The target is a DUF5648 domain-containing protein from Pleurotus, or possibly one domain of it: MKFSFGLIASAFLAVQAAALPSSAEVAKNLSRDAAICPTFNFVPALFSAYNSNLTDHYYATSELEMLKIWVKRGYTPILVNARIFEEQKVSTVPLFRLYNKAAQDHYYTIDEVERQEKKNQGYEDKAIVGYVYASPICGSTPWHRMYNTKLQDHYYTPDPNQVKDAVSRGYVWEAIAAYVYMP

The starting design is a 68-residue minibinder: DDELFRAFRRLKKMFAELQKESSDDSSEIEKEIKELFEKFPNASKDEQQELLEKIIDAIEELKEKNKK

Predicted complex (target, then binder):
Amino acid sequence: MKFSFGLIASAFLAVQAAALPSSAEVAKNLSRDAAICPTFNFVPALFSAYNSNLTDHYYATSELEMLKIWVKRGYTPILVNARIFEEQKVSTVPLFRLYNKAAQDHYYTIDEVERQEKKNQGYEDKAIVGYVYASPICGSTPWHRMYNTKLQDHYYTPDPNQVKDAVSRGYVWEAIAAYVYMP
Amino acid sequence: DDELFRAFRRLKKMFAELQKESSDDSSEIEKEIKELFEKFPNASKDEQQELLEKIIDAIEELKEKNKK
């Protein structure tokens, strides 16, 4: 069941439709038509930081938020991970943040099925972090999600070299969580 | 660089940007923030940590007030 999302085979992607299409699935269908893309001069930074004691990654567009969790909770260093919109633009969907206190893990998704499944596992909705694409339109690139079972940590990056590095450190590639711009 | 000084410099930049956005500033909370910034360079490391936390909380309060 979980392997259907990671497959390259086009037939599996077409057949795996859930009972209700997710927001990611709806946006994929739109991208097969002519995508309408926002106009922009600048896309805000999505920052990342890591807490090695909690083994947890955190992402936000607010520099003040990142400074707050650095100073108060030890999430460091603050790096530019990607670029995403702070307000909804045409053809974009919300990126949700969820948190599981027992696992000390933040989870990010655009997919309503994933969001509900995580809530059933003890994750709680925390925020809409920003707005992203559900498919590779408008010059966007994959934002990869990896998971490390021993650390109970979800890690996200658009950089293929960072994906390779994470896998070498015990993370397993899980999915393309969204489509974003490079930092 | 010292991590506390990097955070201090980034908070100063953010505060300066917030002041540009305010047409009618709250002199009371902005005065508090300026006083906290002035204390930072000469404070001990433990005090610097506490000052940064207070600066962050005050900037959050200023941002909330400016939305009104």
């Amino acid at each position: 069941m979980k392997f259907s999302f990671g497959l390259i085979a086009s037939a599996f992607l077409a057949v795996q439709a859930a009972a209700l299409p997710s927001s990611a699935e709806v946006a994929k269908n739109l991208s097969r038509d002519a995508a309408i893309c926002p106009t922009f001069n600048f896309v805000p930074a999505l920052f990342s930081a890591y807490n090695s004691n909690l083994t947890d990654h955190y992402y936000a567009t607010s520099e003040l938020e990142m400074l707050k969790i650095w100073v108060k909770r030890g999430y460091t260093p603050i790096l530019v991970n990607a670029r995403i919109f702070e307000e909804q633009k045409v053809s974009t969907v919300p990126l949700f943040r969820l948190y599981n206190k027992a696992a000390q893990d933040h989870y990010y998704t655009i997919d309503e099925v994933e969001r509900q499944e995580k809530k059933n596992q003890g994750y709680e909705d925390k925020a809409i972090v920003g707005y992203v694409y559900a498919s590779p339109i408008c010059g966007s690139t994959p934002w990869h999600r990896m998971y490390n079972t021993k650390l109970q940590d979800h890690y996200y990056t658009p950089d293929p070299n960072q994906v390779k590095d994470a896998v070498s450190r015990g993370y397993v590639w899980e999915a393309i969580a969204a489509y974003v711009y490079m930092p | 660089d010292d991590e506390l000084f990097r955070a201090f410099r980034r908070l100063k930049k953010m505060f300066a940007e917030l002041q540009k956005e305010s047409s009618d500033d709250s002199s009371e909370i902005e005065k508090e923030i300026k006083e906290l910034f002035e204390k930072f360079p000469n404070a001990s490391k433990d005090e610097q940590q506490e000052l940064l936390e207070k600066i962050i909380d005050a900037i959050e309060e200023l941002k909330e007030k400016n939305k009104k």

The site comprises the target's helical residues E63, L64, L67, K68, W70, V71 and K72, with S62, T76 and I78 in loops. It mixes hydrophobic surface with charged side chains and faces binder helices 1 and 3. All structures and effects on binding here are computed from a model of the interface, not measured.

## Candidate 1: L52→V/E60→F

With L52→V/E60→F, computed binding holds steady. V52 still meets the target's V71. F60 lies against the target's L64, E65 and K68 but cannot form E60's salt bridge to K68. The binder's D57 picks up that pairing, which may compensate. The starting design remains the running best.

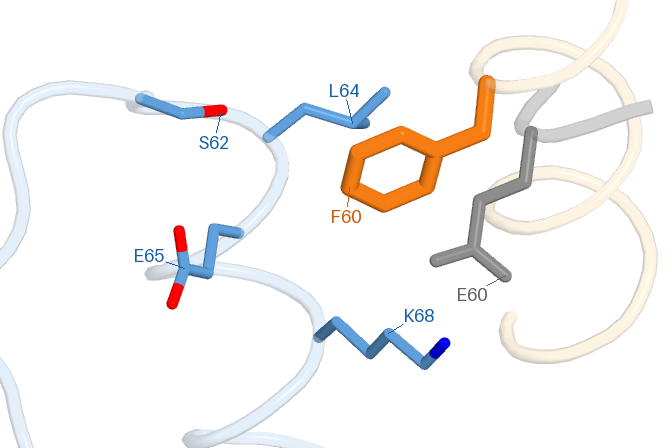
E60→F near the target's S62, L64, E65 and K68, with the old side chain gray, the new orange and target residues blue. Dashes in these pictures mark polar contacts in a single prediction; the description keeps to bonds found in a majority of the models.

## Candidate 2: R10→G

R10→G sends computed binding down. Arginine rests on the target's L67 and forms a salt bridge with its E63, whereas glycine only grazes L67. Losing both packing and charge pairing probably explains the drop, and R10 stays.

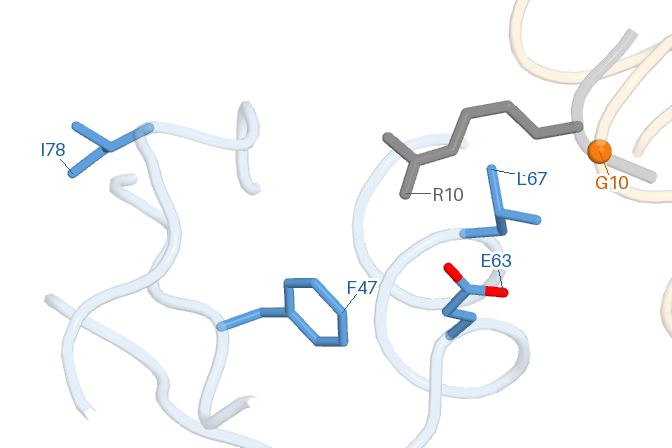
R10→G with the target's F47, E63, L67 and I78.

## Candidate 3: K13→R/M14→V

Computed binding goes up with K13→R/M14→V. Neither residue at position 13 holds a lasting target contact. The shorter V14 keeps the target's E63 and L64 but gives up L67, while the binder's R10 gains the target's I78. A compact side chain may let its neighbors settle better, though neither change is tested alone. This becomes the running best.

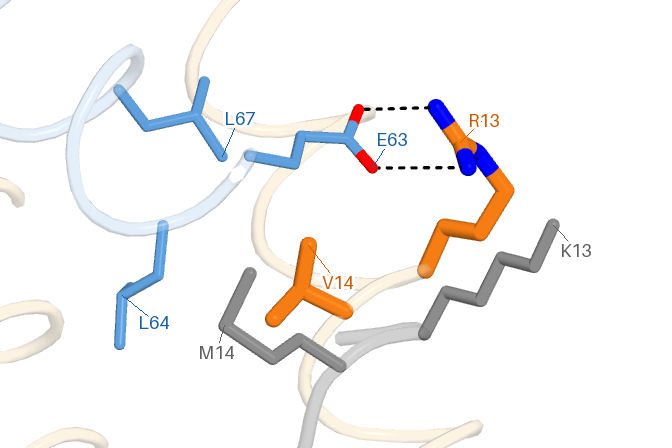
K13→R/M14→V with the target's E63, L64 and L67.

## Candidate 4: R13→K/K63→R

R13→K/K63→R lowers computed binding. Binder position 13 still has no stable contact, and R63, like the lysine before it, only brushes the target's S62 and L64. The contacts do not explain the decline, and both changes are dropped.

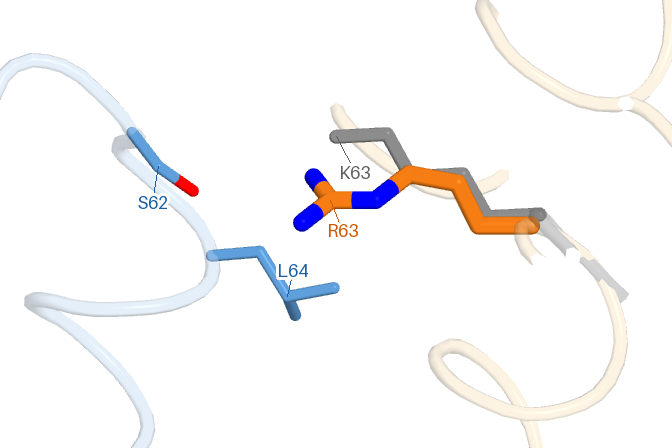
The binder's K63→R beside the target's S62 and L64.

## Candidate 5: Q49→M/E60→Q

With Q49→M/E60→Q, computed binding falls sharply. M49 touches the target's V71 but cannot make Q49's hydrogen bond to its backbone. Neutral Q60 keeps the target's L64 and loses K68, salt bridge included. Nearby contacts shift too, with the binder's L52 moving from V71 to the target's W70. Either lost polar link could be costly, and the running best stands.

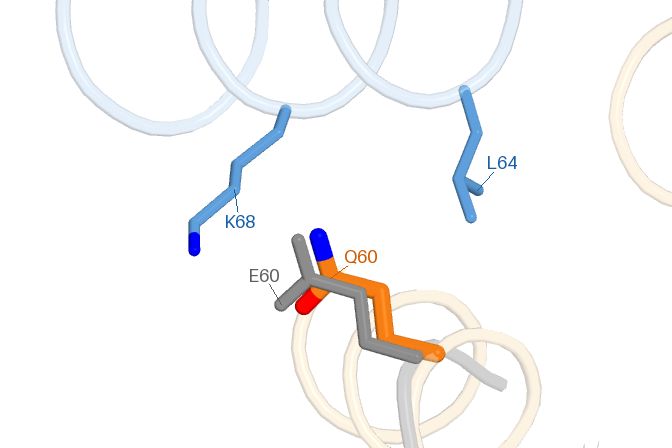
E60→Q with the target's L64 and K68.

## Candidate 6: R10→V/K63→N

R10→V/K63→N brings a large drop in computed binding. V10 retains the target's L67 but loses I78 and the E63 salt bridge, while the binder's N63 sits against the target's L64. Given the glycine result, losing arginine is the likelier cause, although N63 may contribute. Neither change is kept.

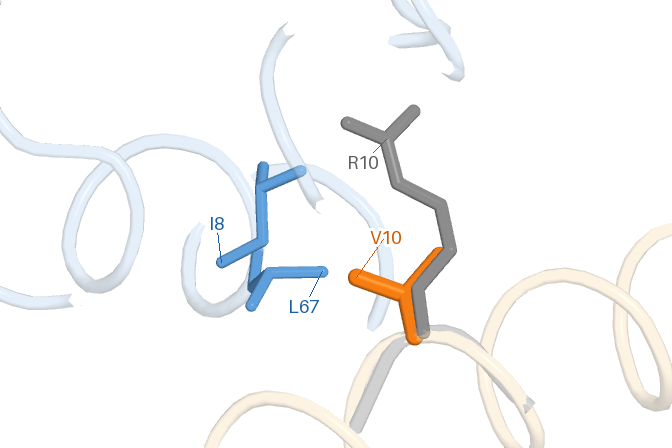
R10→V with the target's I8 and L67, the old binder overlaid on the new pose.

## Candidate 7: A7→E/E53→W

Computed binding goes down with A7→E/E53→W. E7 adds the target's L67 to its W70 contact, and W53 adds the target's V71 to K72. However, the binder's Q49 loses its hydrogen bond to V71, and L52 loses V71 as well. A charge against hydrophobic surface, or a bulky ring displacing neighbors, may outweigh the new contacts. The pair is discarded.

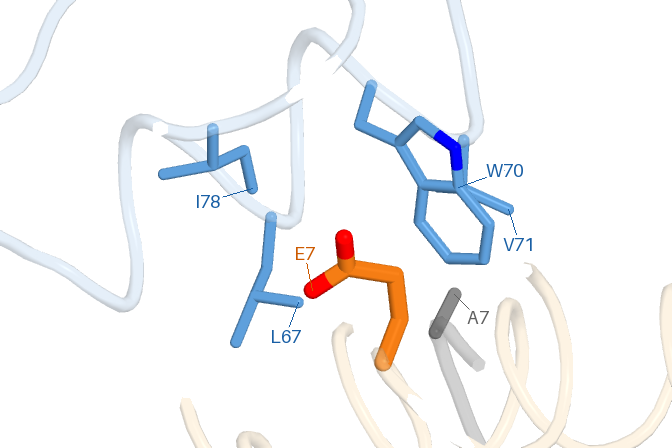
A7→E with the target's L67, W70, V71 and I78.

## Candidate 8: R6→F/E60→S

After R6→F/E60→S, computed binding is down. F6 meets the target's W70, as arginine does. Little S60 scarcely reaches the target's L64 and loses K68, and the binder's E53 leaves the target's K72. Unlike in candidate 1, no replacement salt bridge appears, which may explain the difference, though F6 could share the blame. The running best is unchanged.

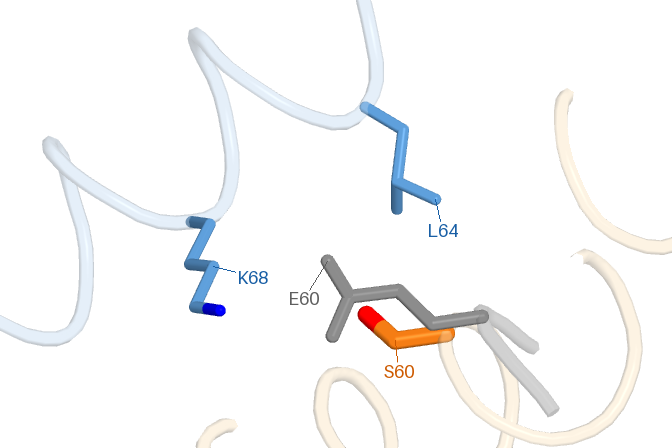
E60→S with the target's L64 and K68.

## Candidate 9: I56→V

I56→V raises computed binding. One methylene group smaller, valine keeps the target's K68 and releases V71, which the binder's E53 now touches. The binder's R6 also loses the target's W70. Less bulk here may let helix 3 sit more comfortably. This is the new running best.

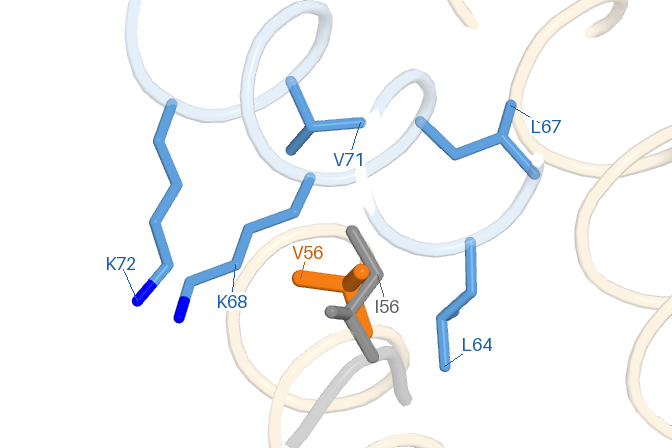
I56→V among the target's L64, L67, K68, V71 and K72.

## Candidate 10: I55→L

I55→L leaves computed binding about level. Neither isomer holds on to the target, and although the binder's V56 gains the target's V71, no benefit shows. I55 stays.

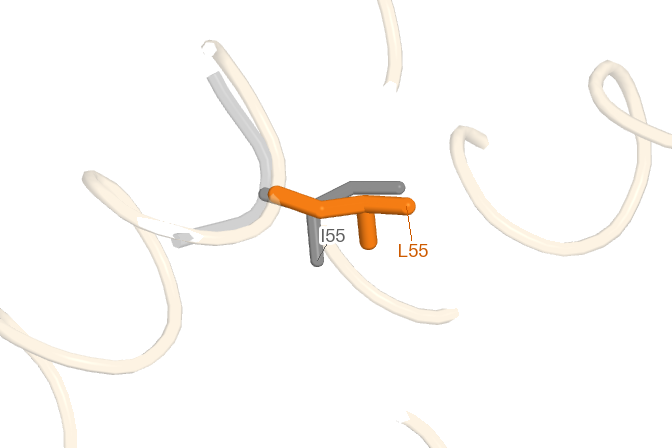
I55→L, with no target residue close enough to draw.

## Candidate 11: K67→A

Computed binding hardly moves with K67→A. This binder position, near the chain's end, has no persistent target contact either way, which probably explains its tolerance. The binder's R6 regains the target's W70, but the change is not adopted.

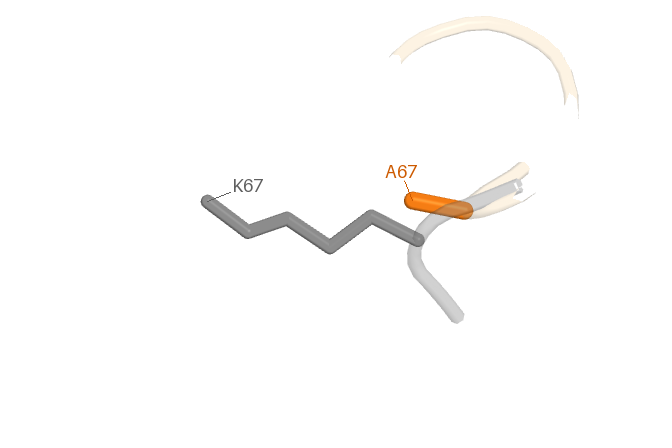
The binder's K67→A, with no target residue near enough to show.

## Candidate 12: L11→F

L11→F takes computed binding down. Leucine rests against the target's L67, and phenylalanine reaches V71 as well. The rigid ring may be too bulky for the space, so an extra contact need not mean a better fit. L11 is retained.

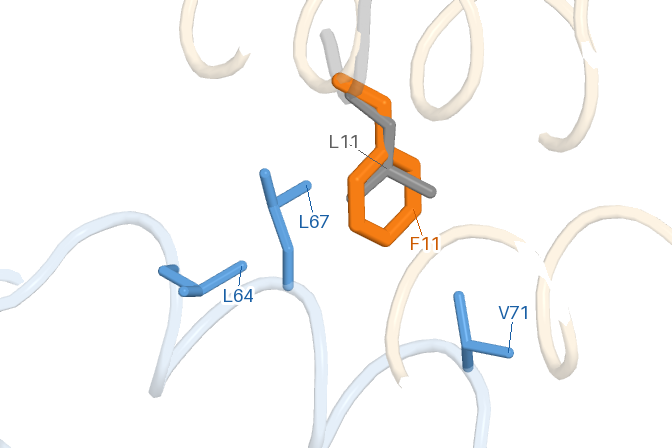
L11→F with the target's L64, L67 and V71.

## Candidate 13: L11→M

With L11→M, computed binding is essentially unchanged. Methionine also extends from the target's L67 to V71, but its flexible chain may adapt where a ring cannot. The binder's V56 gains both residues and E3 hydrogen-bonds to the target's T76, while V14 loses the target's L64. Leucine stays.

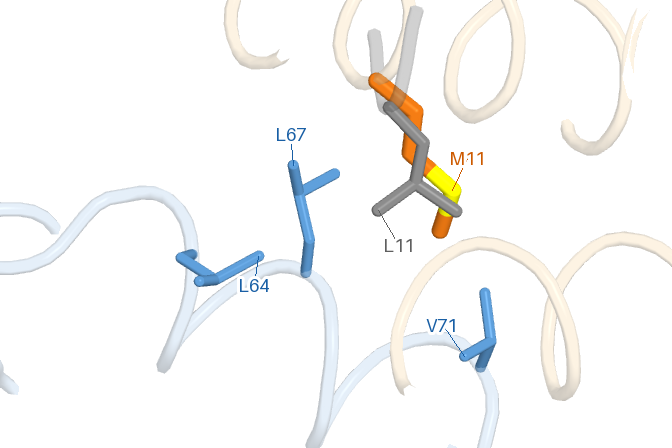
L11→M with the target's L64, L67 and V71.

## Candidate 14: E3→Q/K63→F

E3→Q/K63→F makes little difference to computed binding. Q3 gives up E3's packing and hydrogen bond with the target's W70, only skimming W70 and T76. The binder's F63 makes firmer contact with the target's L64, and R6 regains W70. These effects may cancel, or each may be minor. Neither change is carried forward.

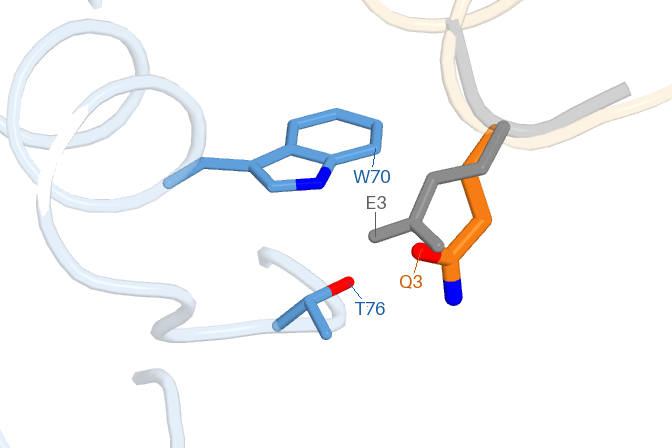
E3→Q with the target's W70 and T76.

## Candidate 15: A7→I/E17→R

Computed binding rises with A7→I/E17→R. Isoleucine extends alanine's contact with the target's W70 to V71, covering hydrophobic surface without the charge glutamate brings in candidate 7. Where E17 has no regular partner, R17 forms a salt bridge with the target's E63. Both plausibly help, but their shares cannot be separated. This becomes the running best.

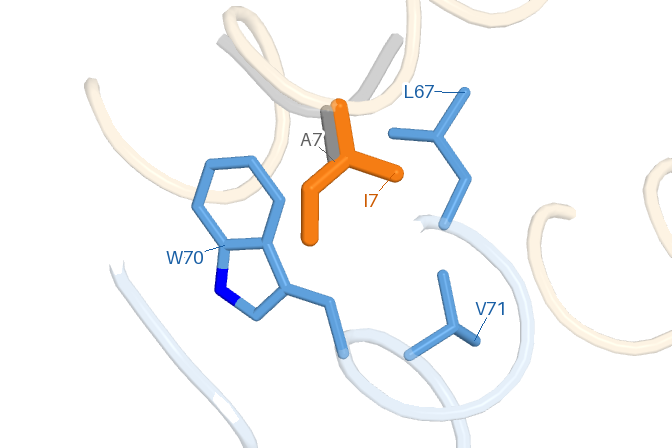
A7→I with the target's L67, W70 and V71.

## The final design and the target's preferences

The best design overall carries A7→I/K13→R/M14→V/E17→R/I56→V, with a confidently predicted interface and computed binding far above the start: DDELFRIFRRLKRVFARLQKESSDDSSEIEKEIKELFEKFPNASKDEQQELLEKIVDAIEELKEKNKK

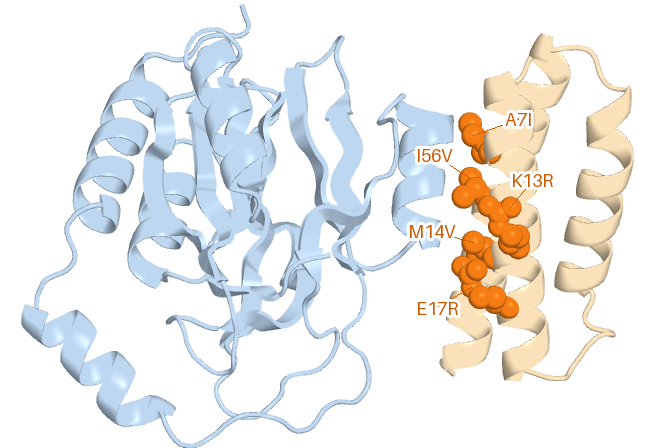
The final complex, target pale blue and binder pale orange, with side chains that differ from the start as orange spheres.

The predictions favor modestly sized hydrophobic side chains over the target's L64, L67, W70 and V71, supplied by the binder's I7, L11, V14, L52, V56 and I59. Around these they favor complementary charges: binder R10 and R17 for the target's E63, and binder E60 and D57 for its K68 and K72. The binder's Q49 and E3 add hydrogen bonds to the target's V71 backbone and W70.

Single changes give the clearest guidance: prefer arginine to glycine at binder position 10 and valine to isoleucine at 56, and avoid phenylalanine at 11. Paired changes suggest, less firmly, avoiding a negative charge at 7, a bulky ring at 53, loss of Q49's hydrogen bond, and leaving the target's K68 without an acidic partner.